# Nanobody substitutions against a GreA/GreB family elongation factor

Target, from Paraburkholderia: MKKKKICYLTELEVARLTKFAAEPALAHQRQPLLDELLEHAAIVDAHEIARNVVTIGSQVVLLDEQTGESMTWTVVYPPQADVAHGRLNVFSPAGHALLGAKRGEHIHFTTPGGVQKAMKVDKILYQPEAANDTAS

Starting nanobody: QVQLVESGGGLVQAGGSLRLSCAASGSINKILAMGWYRQAPGKQREVVATSFRSGITVYADSVKGRFTISRDNDKNTVDLQMNNLKPEDTADYYCRALILTRAGRVRSYWGQGTQVTVSS

In silico complex, binder last:
């Protein structure tokens, strides 16, 4: 089933994603993800991004409606990734699925252990664009 | 309709240099990025270097210090200067452009490729 979400990105974000996708040890995994993302991207200024969309730097609550379990993640670039502190790599299965999702949407991804997950984007606790706190 | 035309490939001895050039033409609204990818036989296509309209450049680690990308905004061209070439640089080299359409969408265009062969 083909994913049809439009991902709103700034030019700076595209450049940063391209840089991190070029990391040699991981390029074979990351380049296809970047290509898929860009195929459905719209390039905008940060102030044009809707407040209900998950962006890089957003902190979100994901809900598993089957179990009632929830988790809080901040989507980050690879150098800032730290699962222990709730920072989710944008190129991870969950991070890639989450980027560009809207509040209330369900995302689907496969964990590193091979388990299929479906989770609701329950809340967006923080979005840099809405807070006028754009990282340069 | 957008066309990318590459030139400059060929056969060179290890330690040598080549310069690739790519020109974009056709119905172009705004070029967001132009760059070079390569694909060796049996391998996946990988980024070599990309030049963004913002001024940011990106290089693969394997080519940093040896390759230099440059862009001419007046001619809509991107060049790749490849120095100190190694046999592992042997590949088909493809020009890619990311273009913002007037409808606000990003489209990716590829050239047909130019072969670079580095002999030992």

The site spans a helical face of the target bearing Val14, Ala15, Thr18 and Lys19, a helical stretch with Asp35 and Leu38, and a strand containing Ile43. The nanobody starts with CDR2 on that face, CDR3 reaching from Asp35 to Ile43, and CDR1 also touching Ile43.

All structures and effects on binding here come from computation, with nothing measured. Residues are numbered sequentially along each chain, without an antibody scheme, and every substitution is in the binder. The incumbent is the best design so far.

## Trial 1

With phenylalanine in place of Leu32 and glutamine in place of Arg107, the predicted effect is strongly positive. Leu32 touches only target Ile43, whereas the larger ring also reaches target Glu11 and Val14. Binder Ser54 gains a hydrogen bond to Glu11, binder Leu100 meets Ile43, and binder Phe52 trades target Thr18 for Glu11. Position 107 has no lasting contact either way, so better packing is plausible, though neither substitution is isolated. Both carry forward.

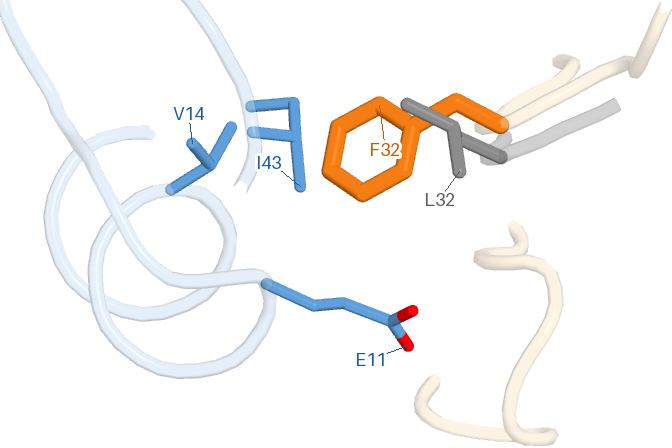
Phenylalanine in place of Leu32 beside target Glu11, Val14 and Ile43, with the old side chain gray, the new one orange and target residues blue. Only one of the repeated predictions is pictured each time, with dashes for its possible hydrogen bonds; the description keeps to bonds found in a majority of the models.

## Trial 2

Proline in place of Phe52 and valine in place of Ile56 have a strongly negative predicted effect. The pose changes: these CDR2 positions leave target Glu11, Leu12, Val14 and Ala15 for His40, Ala41 and Ile6. Smaller side chains and proline's constrained backbone may fit the helix poorly.

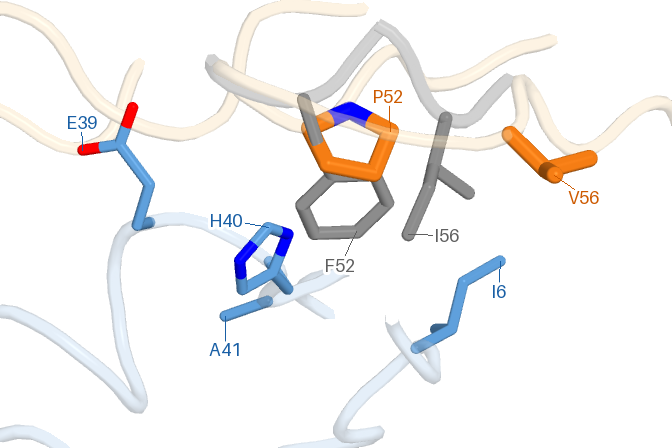
Proline in place of Phe52 and valine in place of Ile56 near target Ile6, His40 and Ala41, with the old binder laid onto the new pose.

## Trial 3

For tyrosine in place of Val58 and valine in place of Leu100, the predicted effect is sharply negative. Position 58 keeps target Lys19 but exchanges Thr18 for Ala22. The shorter Val100 loses target Ile43, and binder Arg105 loses target Ala41 and Ala42, suggesting a looser hold on the strand.

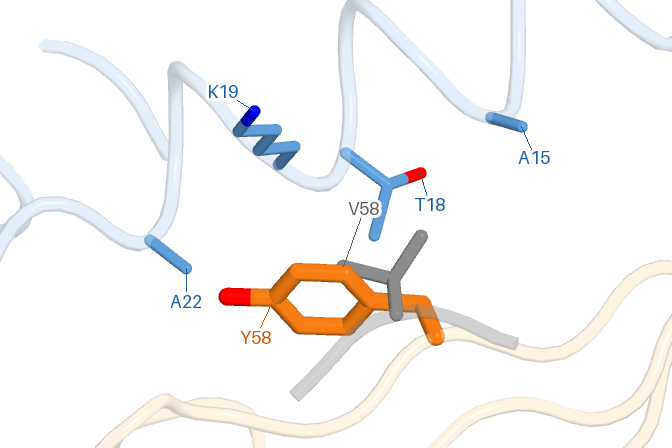
Tyrosine in place of Val58 beside target Thr18, Lys19 and Ala22.

## Trial 4

Aspartate in place of Phe52, with valine in place of Leu98, gives a large negative predicted effect. No reliable pose emerges. Phe52 covers target Glu11, Val14 and Ala15, an acidic and nonpolar patch probably inhospitable to a carboxylate. Leu98 only grazes target Leu38.

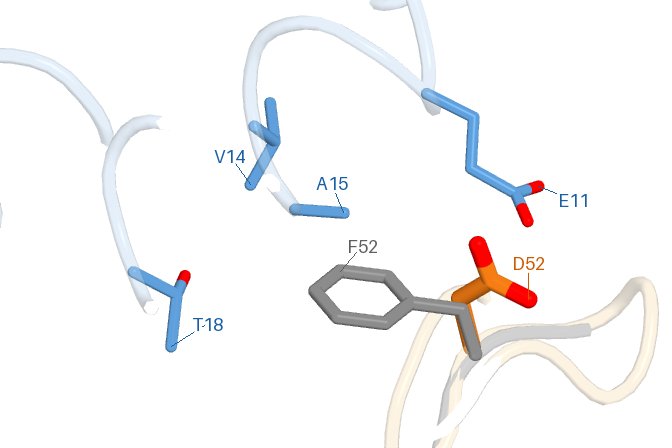
Aspartate in place of Phe52, laid onto the earlier pose near target Glu11, Val14 and Ala15.

## Trial 5

This trial puts leucine in place of Phe32 and tyrosine in place of Val106. The predicted effect is strongly negative, and the binder's placement becomes uncertain. Val106 pairs its backbone with target Ala41 and rests against Ile43, so a bulky ring might disturb that pairing.

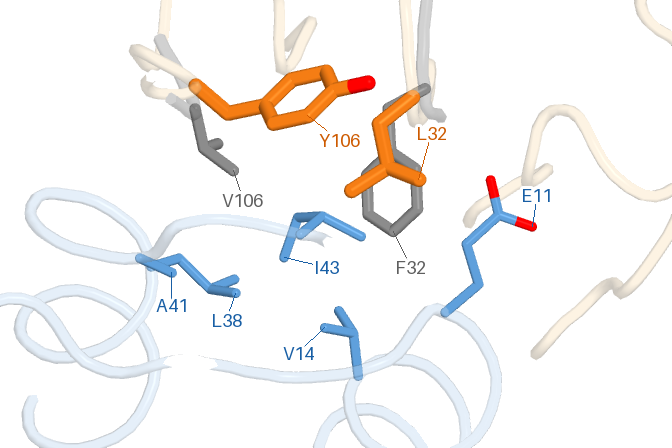
Tyrosine in place of Val106 and leucine in place of Phe32 near target Val14, Ala41 and Ile43.

## Trial 6

With tyrosine in place of Ile56 and phenylalanine in place of Val106, a large negative effect is predicted. Position 56 loses target Leu12 and Ala15. Phe106 still touches the strand, but the backbone hydrogen bonds from binder positions 106 and 104 to target Ala41 and Ile43 disappear. The ring may wedge CDR3 away.

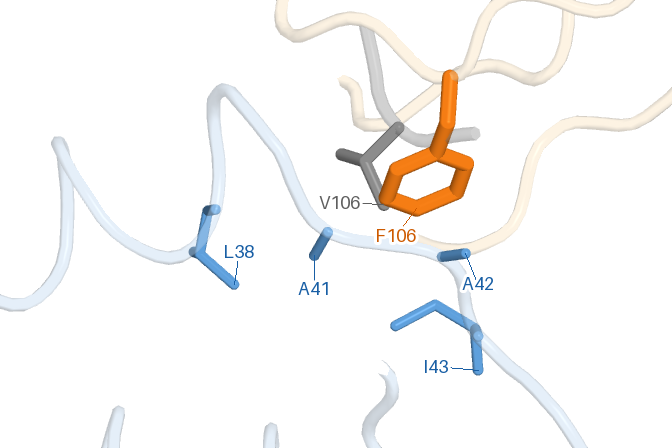
Phenylalanine in place of Val106 beside target Ala41, Ala42 and Ile43.

## Trial 7

Leucine in place of Ile56 and histidine in place of Arg96 have a negative predicted effect. Leu56 keeps target Leu12 but loses Ala15. The salt bridge from Arg96 to target Asp35 also goes, presumably because histidine is shorter and mostly uncharged.

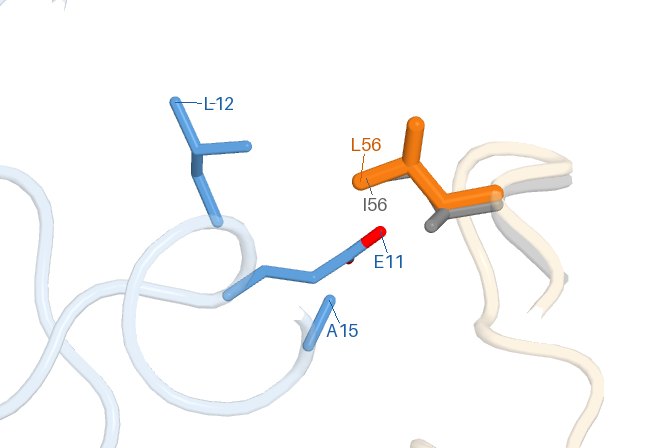
Leucine in place of Ile56 beside target Leu12 and Ala15.

## Trial 8

For glycine in place of Phe32 and asparagine in place of Gly104, the predicted effect is positive. Gly32 gives up the ring's packing and merely brushes target Glu11. Asn104 preserves the backbone bond to target Ile43 and adds contact with Val44.

Binder Arg53 gains a backbone hydrogen bond to target Glu11 and binder Val106 reaches target Ala42, while binder Arg105 releases Ala41 and Ala42. The gains may outweigh the lost packing, but credit cannot be divided between the substitutions. This variant becomes the incumbent.

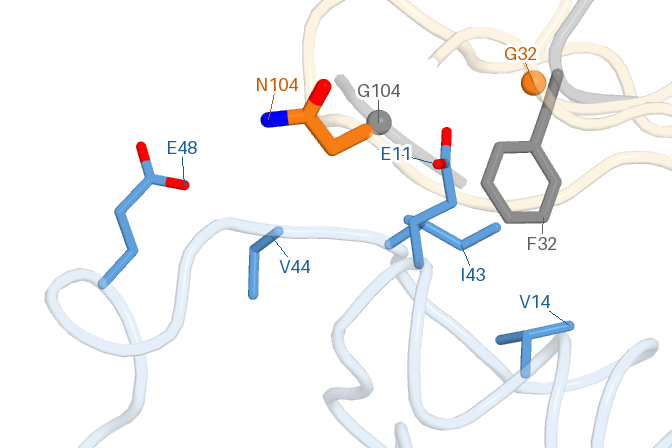
Asparagine in place of Gly104 and glycine in place of Phe32 near target Glu11, Ile43 and Val44.

## Trial 9

Arginine in place of Lys30 and lysine in place of Arg105 are roughly neutral in predicted effect. Both preserve charge. Position 30 still lacks a stable contact and Lys105 keeps target Ile6, although binder Val106 loses target Ala42. The incumbent stays.

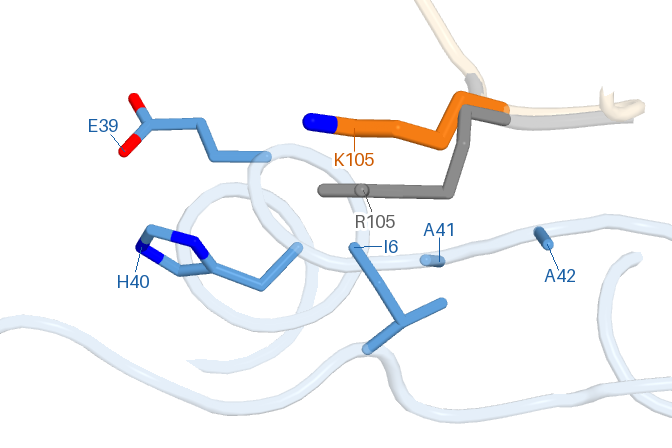
Lysine in place of Arg105 near target Ile6 and Ala42.

## Trial 10

With methionine in place of both Val58 and Asn104, the predicted effect is negative. Met58 retains target Thr18 and Lys19 but loses Ala15. Met104 keeps the backbone bond to target Ile43 but loses Val44. The longer side chains appear to fit less closely.

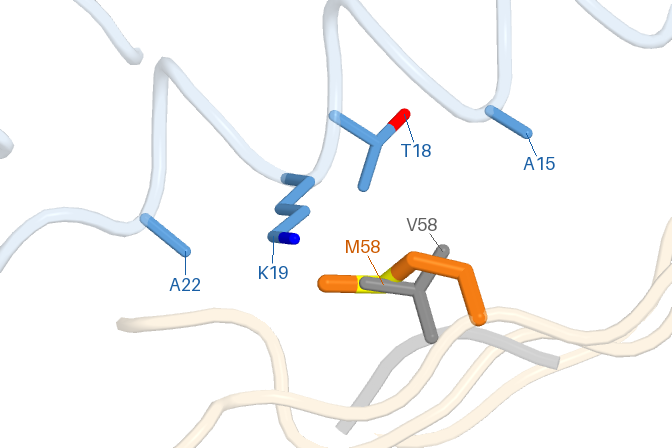
Methionine in place of Val58 beside target Ala15, Thr18 and Lys19.

## Trial 11

Tyrosine in place of Arg53 and serine in place of Arg105 produce a strongly negative predicted effect, with no dependable pose. Arg53 bonds to target Glu11 through its backbone, and Arg105 lies against target Ile6. Losing two positive charges at a site bearing acidic residues may contribute.

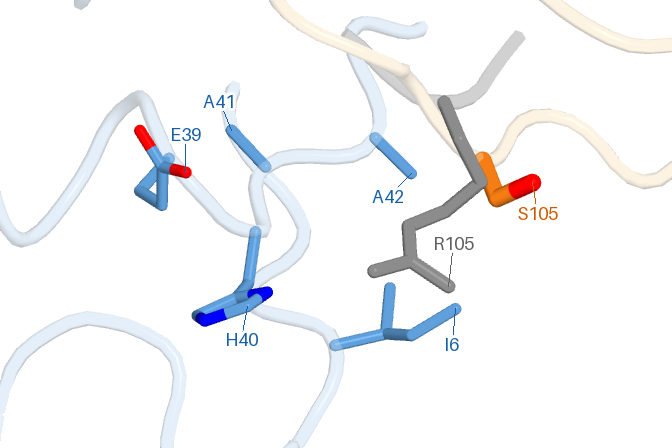
Serine in place of Arg105 near target Ile6 and Glu39.

## Trial 12

Valine goes in place of Arg105 and leucine in place of Val106, and the predicted effect is sharply negative. Contact with target Ile6 and the backbone bond to target Ala41 survive. Position 106 loses target Ala42 and binder Leu98 loses target Leu38, modest changes that do not fully explain the drop.

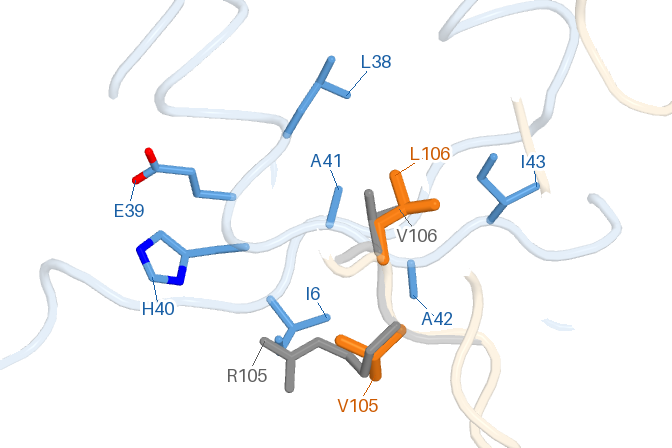
Leucine in place of Val106 and valine in place of Arg105 near target Ile6, Leu38 and Ala42.

## Trial 13

For proline in place of Phe52 and alanine in place of Leu100, a large negative effect is predicted. The pose is unresolved. Both substitutions shrink nonpolar side chains, one covering target Val14 and Ala15 and the other target Ile43, possibly weakening helix and strand contacts together.

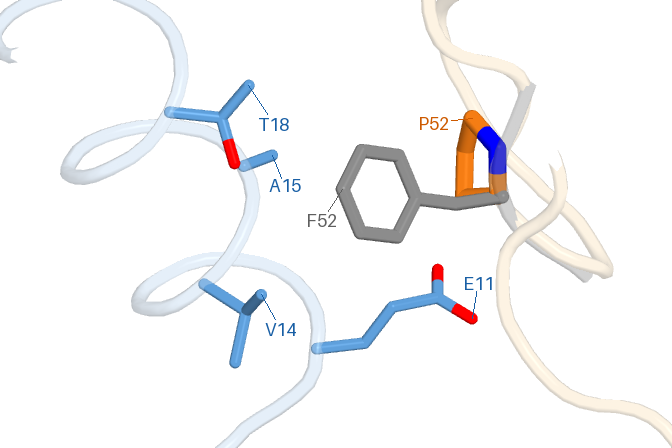
Proline in place of Phe52, laid onto the earlier pose near target Val14 and Ala15.

## Trial 14

Aspartate in place of Ser54 and glutamine in place of Arg105 have a strongly negative predicted effect and leave no convincing pose. Ser54 hydrogen-bonds to target Glu11 through backbone and side chain, and aspartate would likely repel that carboxylate. The positive charge beside target Ile6 also disappears.

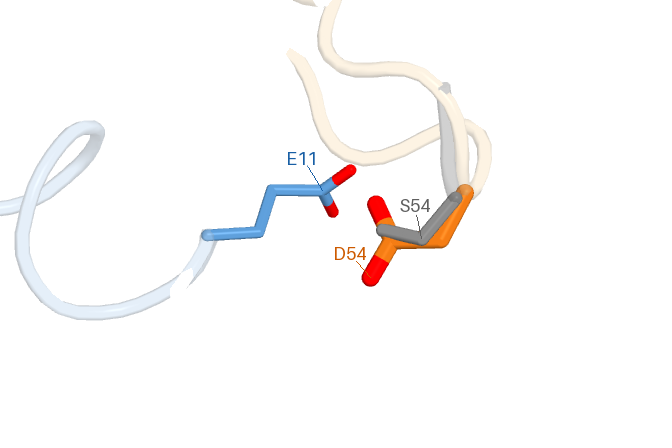
Aspartate in place of Ser54, laid onto the earlier pose beside target Glu11.

## Trial 15

With serine in place of Phe52 and tryptophan in place of Val106, the predicted effect is heavily negative. The binder adopts another pose, moving position 52 from the helix to target Ala42. Trp106 abandons strand pairing for target Leu34, Asp35, Leu38 and Glu39, contacts that apparently fail to compensate.

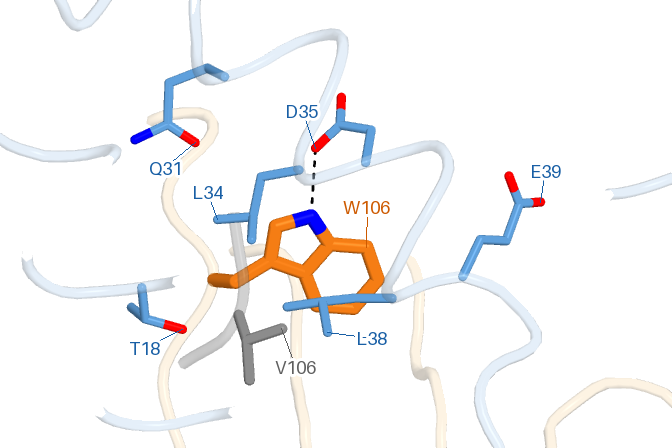
Tryptophan in place of Val106 near target Leu34, Asp35 and Leu38, with the old binder laid onto the new pose.

## Trial 16

Valine in place of Phe52, alongside glycine in place of Ser54, gives a large negative predicted effect. The binder cannot be placed reliably, perhaps because CDR2 loses both the ring over target Val14 and the hydroxyl bonded to target Glu11.

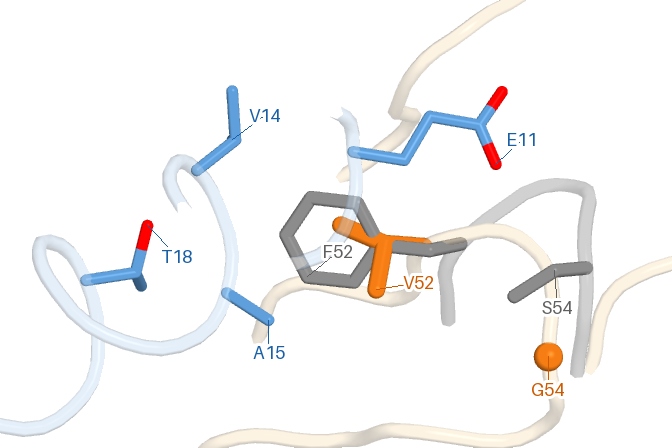
Valine in place of Phe52 and glycine in place of Ser54 near target Glu11, Val14 and Ala15.

## Trial 17

For leucine in place of both Phe52 and Val106, the predicted effect is strongly negative, and no trustworthy pose results. The original residues rest on the target's helix and strand, respectively. Leucine is also nonpolar, suggesting that shape matters at one or both positions.

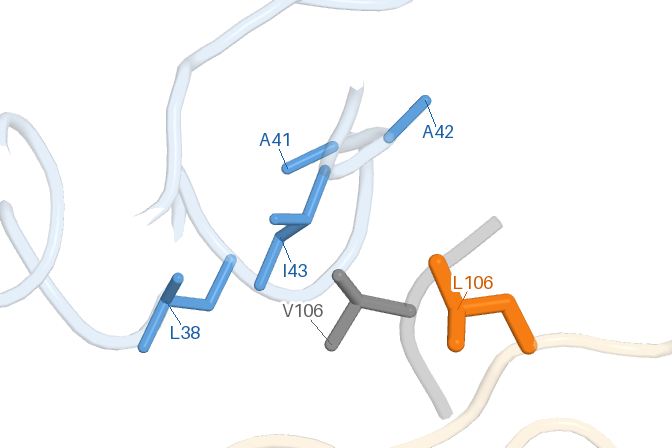
Leucine in place of Val106, laid onto the earlier pose near target Ala41 and Ile43.

## Trial 18

Glycine in place of Arg96 and phenylalanine in place of Leu98 bring a sharply negative predicted effect and an uncertain pose. Glycine cannot form the salt bridge to target Asp35, and phenylalanine may crowd the spot where Leu98 meets target Leu38.

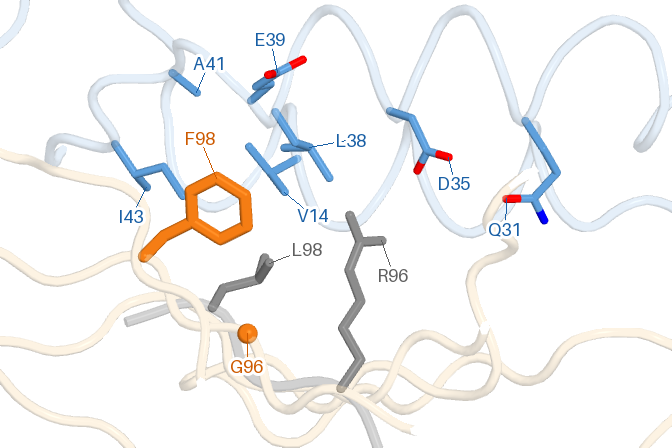
Phenylalanine in place of Leu98 and glycine in place of Arg96 near target Asp35 and Leu38.

## The final design

The best design comes from trial 8: QVQLVESGGGLVQAGGSLRLSCAASGSINKIGAMGWYRQAPGKQREVVATSFRSGITVYADSVKGRFTISRDNDKNTVDLQMNNLKPEDTADYYCRALILTRANRVQSYWGQGTQVTVSS

It carries glycine in place of Leu32, asparagine in place of Gly104 and glutamine in place of Arg107. Relative to the start, the predicted effect is strongly positive, and the interface is modelled with confidence.

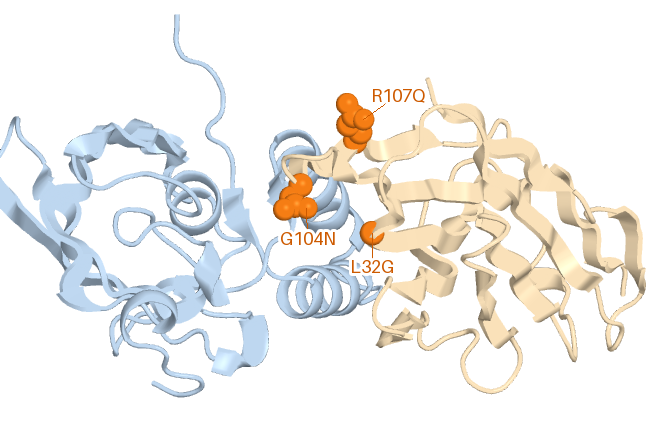
The final complex, with the target pale blue, the binder pale orange and side chains that differ from the start as orange spheres.

## What this target wants

On the helical face, the predictions favor an aromatic ring at binder position 52 over target Val14 and Ala15, supported by the branched, nonpolar Ile56 and Val58. They also favor a small hydrogen-bond donor, binder Ser54, facing target Glu11.

Along the strand, they favor backbone pairing of binder Asn104 and compact Val106 with target Ile43 and Ala41. Binder Leu98 and Leu100 cover target Leu38 and Ile43, and binder Arg96 supplies a long, positive partner for target Asp35. Arginine or lysine appears to suit binder position 105, while position 32 can do without a side chain, at least alongside Asn104.

The predictions disfavor variants that remove the binder's Phe52 ring, enlarge Val106, shorten Leu100, lose the Arg96 salt bridge or put an acid near target Glu11. Because the substitutions come in pairs, each single-position preference remains an inference.